# Minibinder replacements against a pentapeptide repeat protein

The target is a pentapeptide repeat-containing protein from Anaerolineae, possibly a single domain of it.

Target sequence: MTVDEFLDKYYEGENNFEGVDLSGQNLEGLRLTDLNFSGANFAGANLEGAFLEGANLTNANLSGANLRGAELDRTNLTGANTAGANFDGAFFSSTIMPDGSVK

Starting binder: QNIDTSKAGPQTIKVGGKNYRLALAVDAKGIYYARIRPPNPDEVTPDNDRLFEGKSYEEAAKKAVAFAESIQ

Predicted structure:
Amino acid sequence: MTVDEFLDKYYEGENNFEGVDLSGQNLEGLRLTDLNFSGANFAGANLEGAFLEGANLTNANLSGANLRGAELDRTNLTGANTAGANFDGAFFSSTIMPDGSVK
Amino acid sequence: QNIDTSKAGPQTIKVGGKNYRLALAVDAKGIYYARIRPPNPDEVTPDNDRLFEGKSYEEAAKKAVAFAESIQ
């Protein structure tokens, strides 16, 4: 799915993006609050500065993703693959980490 | 106020001698957001963390700065 196709569905009121493939896409600075991305593929995606508060990223592939400066309050990362992901400057609060611990 | 409203993302700003994390974003409907709170998560309380919206980064950020001024 292209970022433009994703944004069209999001604008139309879709909140469920389970299993979506957004690998390599540029999502920088987008407000993605409370969306369901369970099992989504974000490999190599740019999520710099994205608002992901309350988002469901359980079992998502974030390998190599850029999450610099992302807002991750109450974000659920359980089971997510974060190998090589960049979290520099990201804001963690009540965030469920990939191993299930809370940060 | 030393605020960069040309792009999304977080920045540290100083209001009344205190540092704040100001984070700017936009949604799919073109609504702009500014979230302002202490940069250290351990210092965040319900009274010092707010989200504002506007028709531009500048408008949203101005509301966030006014809030920070109000809680000095």

All structures and binding outcomes here are computer predictions rather than measurements.

## The binder's N-terminal loop

Problem: Round 1 changes the binder's proline 10 to arginine. What happens?

Solution: The modelled interaction gets weaker. Pro10 rests against target Gly69, whereas the arginine variant cannot be placed reliably. A compact ring may suit this bare stretch of target backbone better than a long, flexible chain.

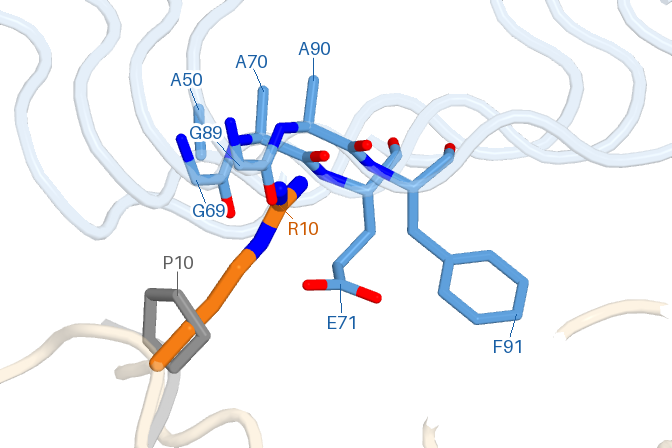
Proline 10 to arginine, overlaid on the earlier pose near target Gly69 and Glu71, with the old side chain gray, the new one orange and target residues blue. These views use one predicted model apiece and draw its polar contacts as dashes; only those that persist from model to model count as bonds in the text.

Problem: Round 2 changes glycine 9 to lysine and, in the binder's helix, alanine 66 to glutamate. How does the pair fare?

Solution: The modelled interaction strengthens, making this the running best. Gly9 only grazes target Gly49, but Lys9 lies against target Glu48 and forms a salt bridge with it. Position 66 has no lasting target contact either way. The charge pair is a plausible cause, though neither replacement is tested alone.

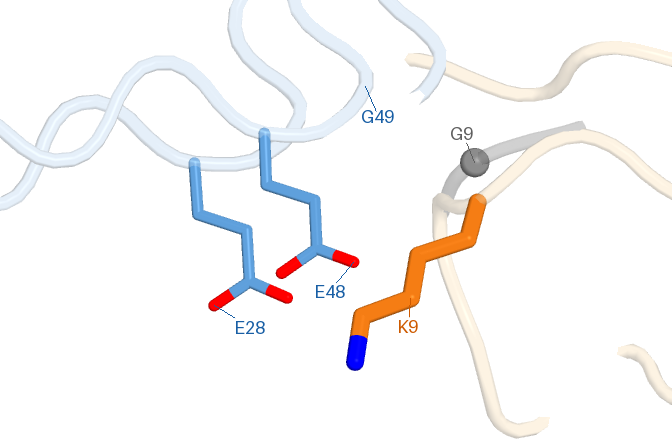
Glycine 9 to lysine, with target Glu28, Glu48 and Gly49.

## The second strand and a later loop

Problem: What follows when round 3 changes alanine 25 to tyrosine?

Solution: The modelled interaction becomes much weaker. Ala25 sets its methyl group against target Phe51, and with tyrosine no dependable pose emerges. The strand probably lies too close to the target to admit a ring.

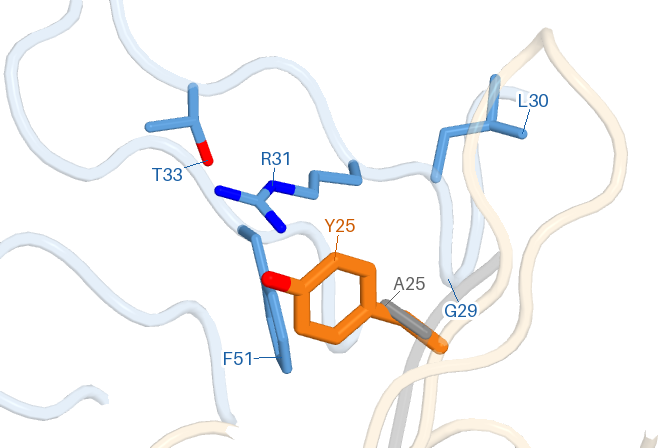
Alanine 25 to tyrosine, overlaid on the earlier pose near target Leu30, Arg31 and Phe51.

Problem: Round 4 changes alanine 23 to serine. What is the effect?

Solution: The modelled interaction is essentially unchanged, and Ala23 stays. Both side chains touch target Phe51 and Glu71, and serine adds a hydrogen bond to Glu71. That bond may only repay the cost of taking the hydroxyl out of water.

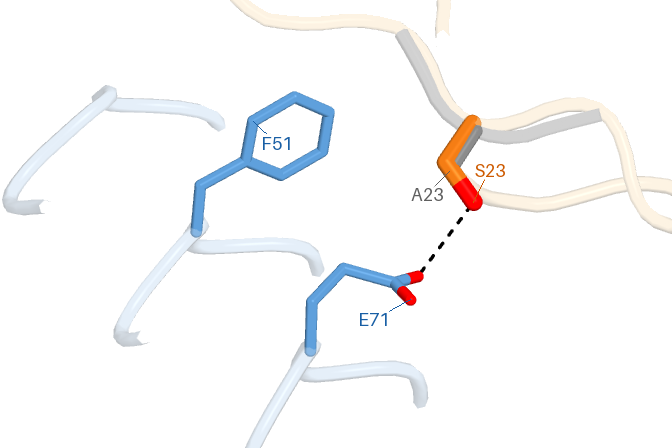
Alanine 23 to serine, with target Phe51 and Glu71.

Problem: How does the design respond to valine 26 to glutamate in round 5?

Solution: The modelled interaction weakens sharply. Val26 makes backbone-to-backbone hydrogen bonds with target Gly29 and Arg31, while the variant's placement is uncertain. Glutamate has the same backbone groups but favors strands less than valine does, so it may hold them in position less well.

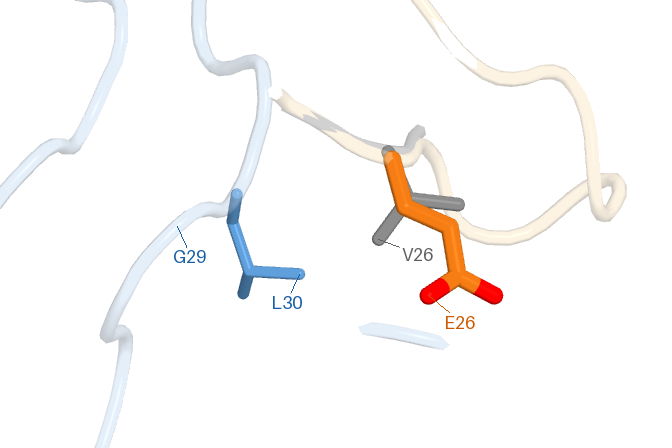
Valine 26 to glutamate, overlaid on the earlier pose near target Gly29 and Leu30.

Problem: Round 6 changes threonine 45 to proline in a binder loop. What results?

Solution: The modelled interaction is far weaker, and the complex has no reliable arrangement. Thr45 makes no persistent contact with the target, so contacts do not explain this. Proline may distort the binder's own loop.

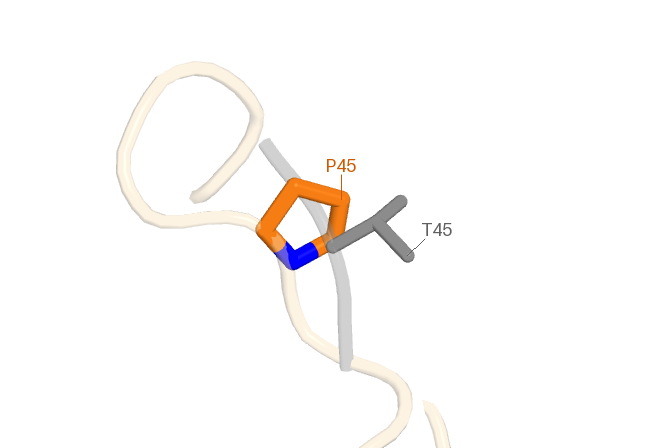
Threonine 45 to proline, with no target residue near enough to be drawn.

## The charged side chains

Problem: Round 7 pairs lysine 9 to leucine with aspartate 27 to serine. What do they do?

Solution: Together they greatly weaken the modelled interaction and leave the pose in doubt. Leucine cannot reproduce the salt bridge from Lys9 to target Glu48, and serine removes a negative charge that brushes target Arg31. Either loss could matter.

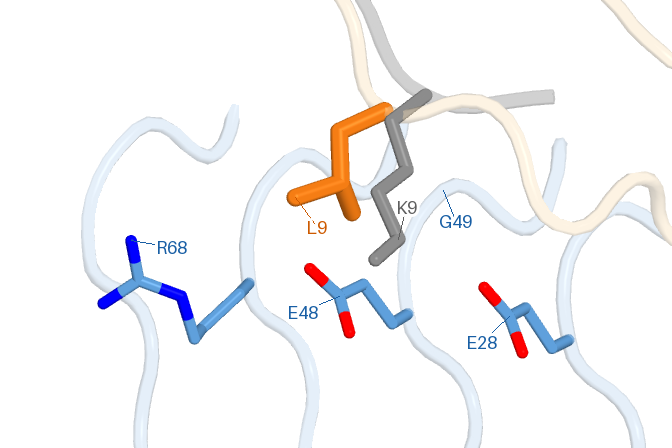
Lysine 9 to leucine, overlaid on the earlier pose near target Glu28, Glu48 and Arg68.

Problem: In round 8, the second strand's arginine 21 changes to glutamate. What happens?

Solution: A much weaker modelled interaction results, with no trustworthy pose. Arg21 hydrogen-bonds to the backbone of target Gly69 and Gly89, forms a salt bridge with Glu71 and leans on Phe91. Glutamate cannot donate those hydrogen bonds and would probably repel Glu71.

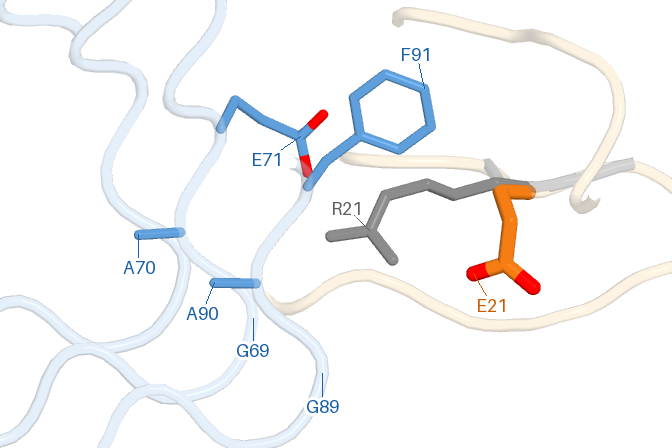
Arginine 21 to glutamate, overlaid on the earlier pose near target Gly69, Glu71, Gly89 and Phe91.

Problem: Round 9 changes arginine 35 to tyrosine and arginine 37 to phenylalanine, both in the third strand. How do the rings fare?

Solution: The modelled interaction weakens severely, and the binder finds no clear seat. Arg35 forms salt bridges with target Glu53 and Asp73, while Arg37 pairs with Glu71 and Asp73 and touches Phe91. Neutral rings leave this acidic patch short of partners, a likely cause, although each replacement's share is unknown.

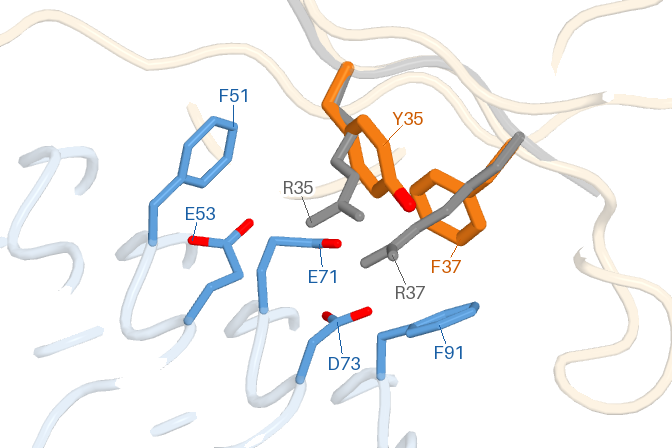
Arginine 35 to tyrosine and arginine 37 to phenylalanine, overlaid on the earlier pose near target Glu53, Glu71, Asp73 and Phe91.

## Around the target's Tyr10, Gly29 and Arg31

Problem: What does tyrosine 33 to phenylalanine do in round 10?

Solution: It makes the modelled interaction stronger and joins the running best. Either ring on the third strand lies against target Arg31, so the contacts do not explain the gain. The hydroxyl appears dispensable, perhaps because it lacks a good partner.

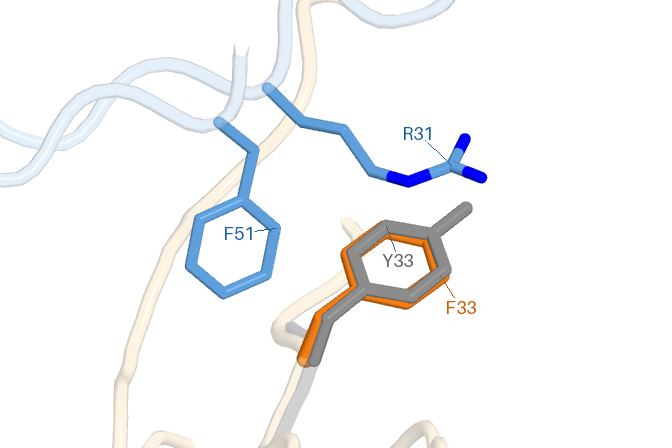
Tyrosine 33 to phenylalanine, with target Arg31 and Phe51.

Problem: Round 11 changes alanine 28 to proline, in the loop after the second strand. What is the outcome?

Solution: The modelled interaction becomes much stronger, and Pro28 is carried forward. Like alanine, it nestles against the target's helical Tyr10 and Tyr11. With the partners unchanged, the gain may come from a stiffer turn and from proline's ring fitting well against aromatic side chains.

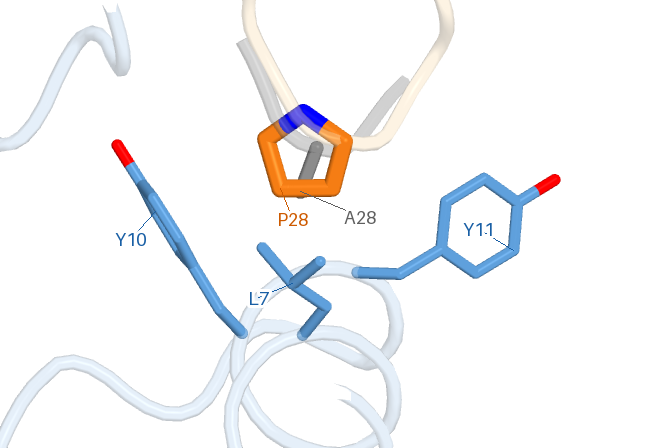
Alanine 28 to proline, with target Leu7, Tyr10 and Tyr11.

Problem: Round 12 combines alanine 8 to glycine with tyrosine 57 to isoleucine in the helix. What changes?

Solution: The modelled interaction stays about level, so neither is kept. Ala8 rests on target Gly29, whereas Gly8 only skims Glu28, Gly29, Glu48 and Gly49. Ile57 loses tyrosine's faint touch on target Gly29, and binder Ala25 loses contact with target Arg31. These contacts seem minor, unless opposing effects cancel.

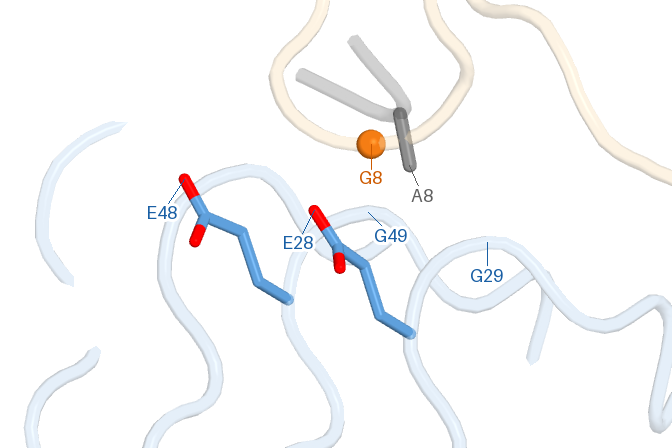
Alanine 8 to glycine, with target Glu28, Gly29, Glu48 and Gly49.

Problem: Round 13 changes valine 15 to isoleucine in the first strand and leucine 24 to isoleucine in the second. What follows?

Solution: A stronger modelled interaction puts both into the running best. Position 15 has no regular target contact before or after, and either residue at 24 just brushes target Gly29, Gly49 and Phe51. Contacts offer no explanation, though one or both isoleucines might steady the binder's sheet.

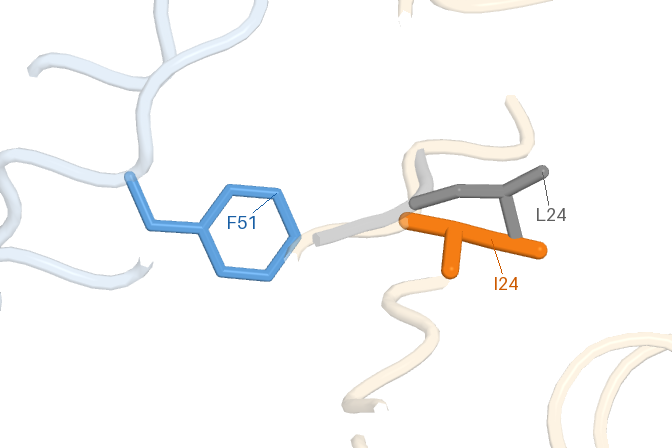
Leucine 24 to isoleucine, with target Phe51.

Problem: How does alanine 8 to proline fare in round 14?

Solution: The modelled interaction hardly moves, and Ala8 remains. Alanine now lies against target Glu28, and proline touches both Glu28 and Gly29. Taken with round 12, this suggests a loop position that tolerates several compact residues.

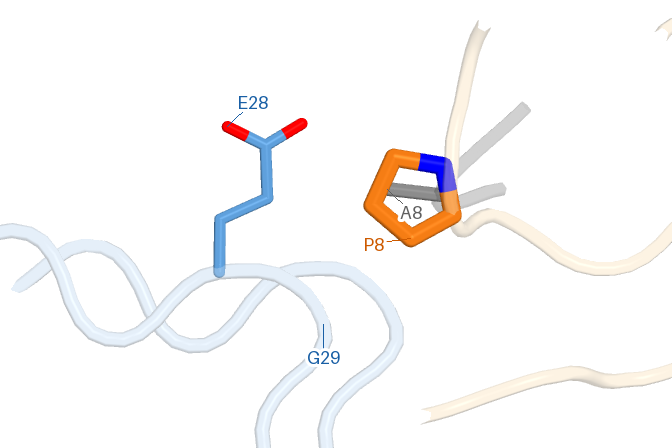
Alanine 8 to proline, with target Glu28 and Gly29.

## The face across Phe51 and its flanks

Problem: Round 15 changes alanine 25 to glutamate. What is the result?

Solution: The modelled interaction gets far weaker. Ala25 now contacts target Leu30, Arg31 and Phe51, and glutamate keeps only Arg31 and Phe51, forming no salt bridge. As with tyrosine, the larger side chain probably crowds the site, and burying a charge may add to the cost.

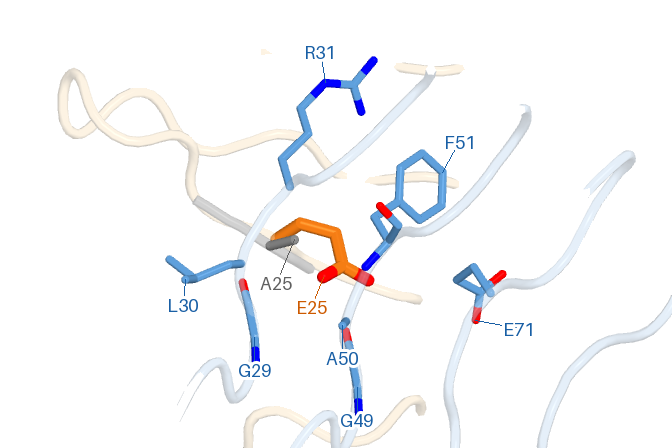
Alanine 25 to glutamate, with target Leu30, Arg31 and Phe51.

Problem: What happens when round 16 pairs proline 10 to isoleucine with arginine 37 to leucine?

Solution: The modelled interaction is greatly weakened, with no convincing placement. The pair removes the proline lying on target Gly69 and the arginine that bridges Glu71 and Asp73. Leucine might still meet target Phe91, but it cannot balance those acids. Either replacement could be responsible.

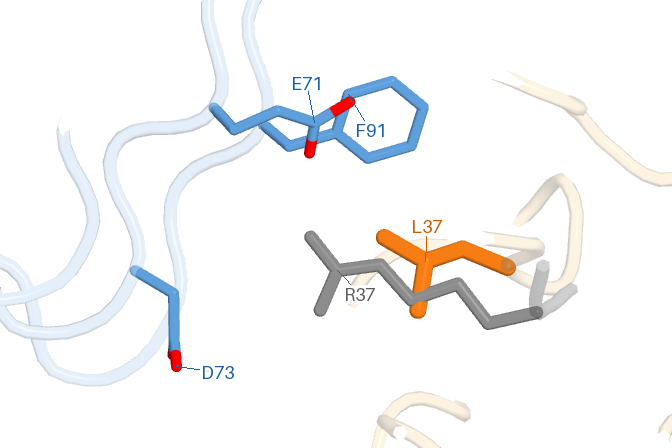
Arginine 37 to leucine, with target Glu71, Asp73 and Phe91.

Problem: Round 17 changes proline 28 to tryptophan. How does the design respond?

Solution: The modelled interaction weakens, so Pro28 stays. Tryptophan still reaches target Tyr10 and Tyr11, but binder Lys29 loses its contact with Tyr11. Since proline outperforms both a smaller and a larger residue, loop shape probably matters more than bulk.

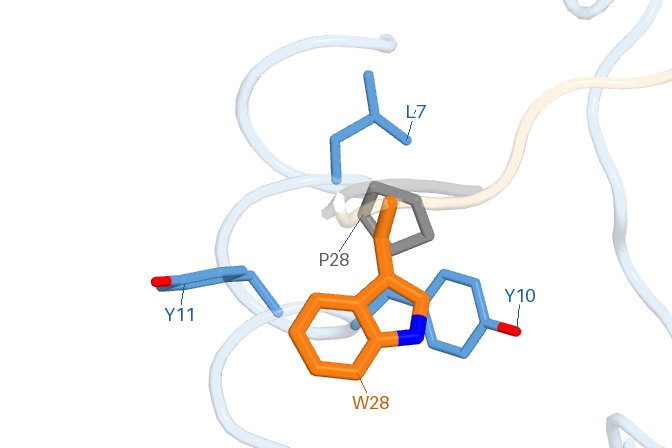
Proline 28 to tryptophan, with target Leu7, Tyr10 and Tyr11.

Problem: Round 18 joins alanine 23 to glutamate with proline 39 to alanine in a loop. What is their effect?

Solution: The modelled interaction drops steeply in strength, leaving the pose unresolved. Ala23 sits against target Phe51 and Glu71, where serine fits but glutamate would bring extra length and a like charge. Pro39 only grazes target Phe91, yet it may shape its loop, so the effects cannot be separated.

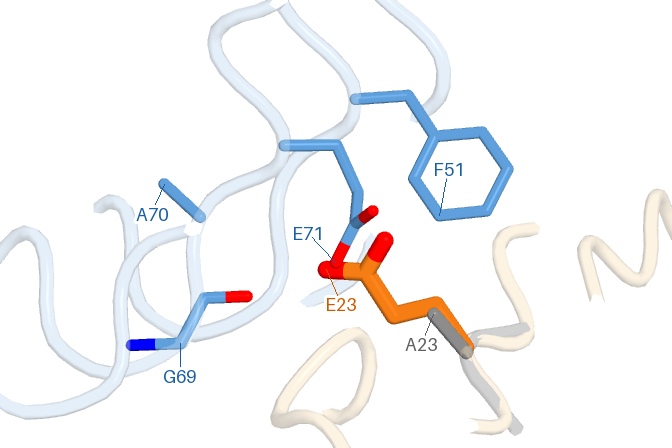
Alanine 23 to glutamate, overlaid on the earlier pose near target Phe51 and Glu71.

Problem: Round 19 changes arginine 21 to glutamate and arginine 37 to glycine. What happens?

Solution: The modelled interaction is much weaker, and no credible pose appears. Both arginines pair with target Glu71 and touch Phe91, and neither new residue can supply their positive charge. Glu21 alone causes a large predicted loss in round 8, so the contribution of Gly37 is unclear.

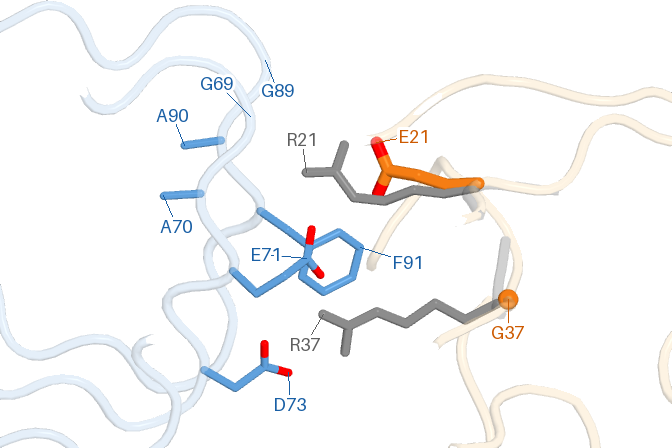
Arginine 21 to glutamate and arginine 37 to glycine, overlaid on the earlier pose near target Glu71, Asp73 and Phe91.

## What this target wants from a binder

The best design overall comes from round 13 and carries Lys9, Ile15, Ile24, Pro28, Phe33 and Glu66. Its modelled interaction is far stronger than the starting binder's, and its interface is predicted with confidence.

Final binder: QNIDTSKAKPQTIKIGGKNYRLAIAVDPKGIYFARIRPPNPDEVTPDNDRLFEGKSYEEAAKKAVEFAESIQ

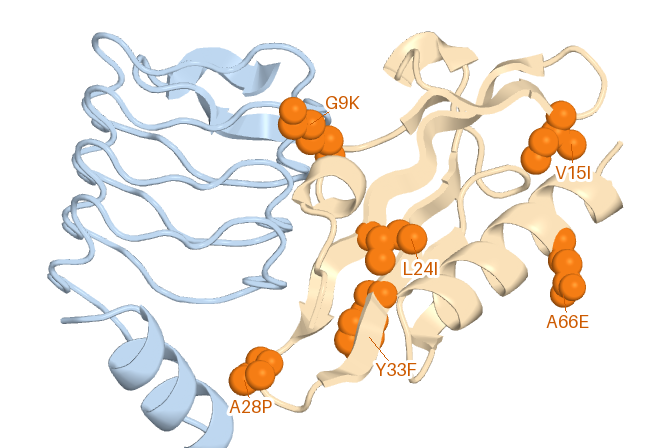
The whole final complex, with the target pale blue, the binder pale orange and side chains that differ from the start as orange spheres.

The predictions favor positive side chains facing the target's acids. Binder Arg21, Arg35 and Arg37 cover target Glu53, Glu71 and Asp73, and binder Lys9 meets Glu48. Of these, only Arg21 is tested alone.

Against target Phe51, they favor small, uncharged residues: alanine at binder position 25, and alanine or serine at 23. Binder Val26 supplies backbone hydrogen bonds to target Gly29 and Arg31, and Phe33 lays its ring on Arg31. Proline is preferred at binder position 28, against target Tyr10 and Tyr11, and at 10, against Gly69. The paired isoleucines at 15 and 24 also help, for reasons that remain unclear.

The predictions argue against removing the arginines, putting glutamate at binder positions 21, 25 or 26, placing a bulky aromatic at 25 or 28, and introducing proline at 45. An extra contact, as with Ser23 or Pro8, need not strengthen predicted binding.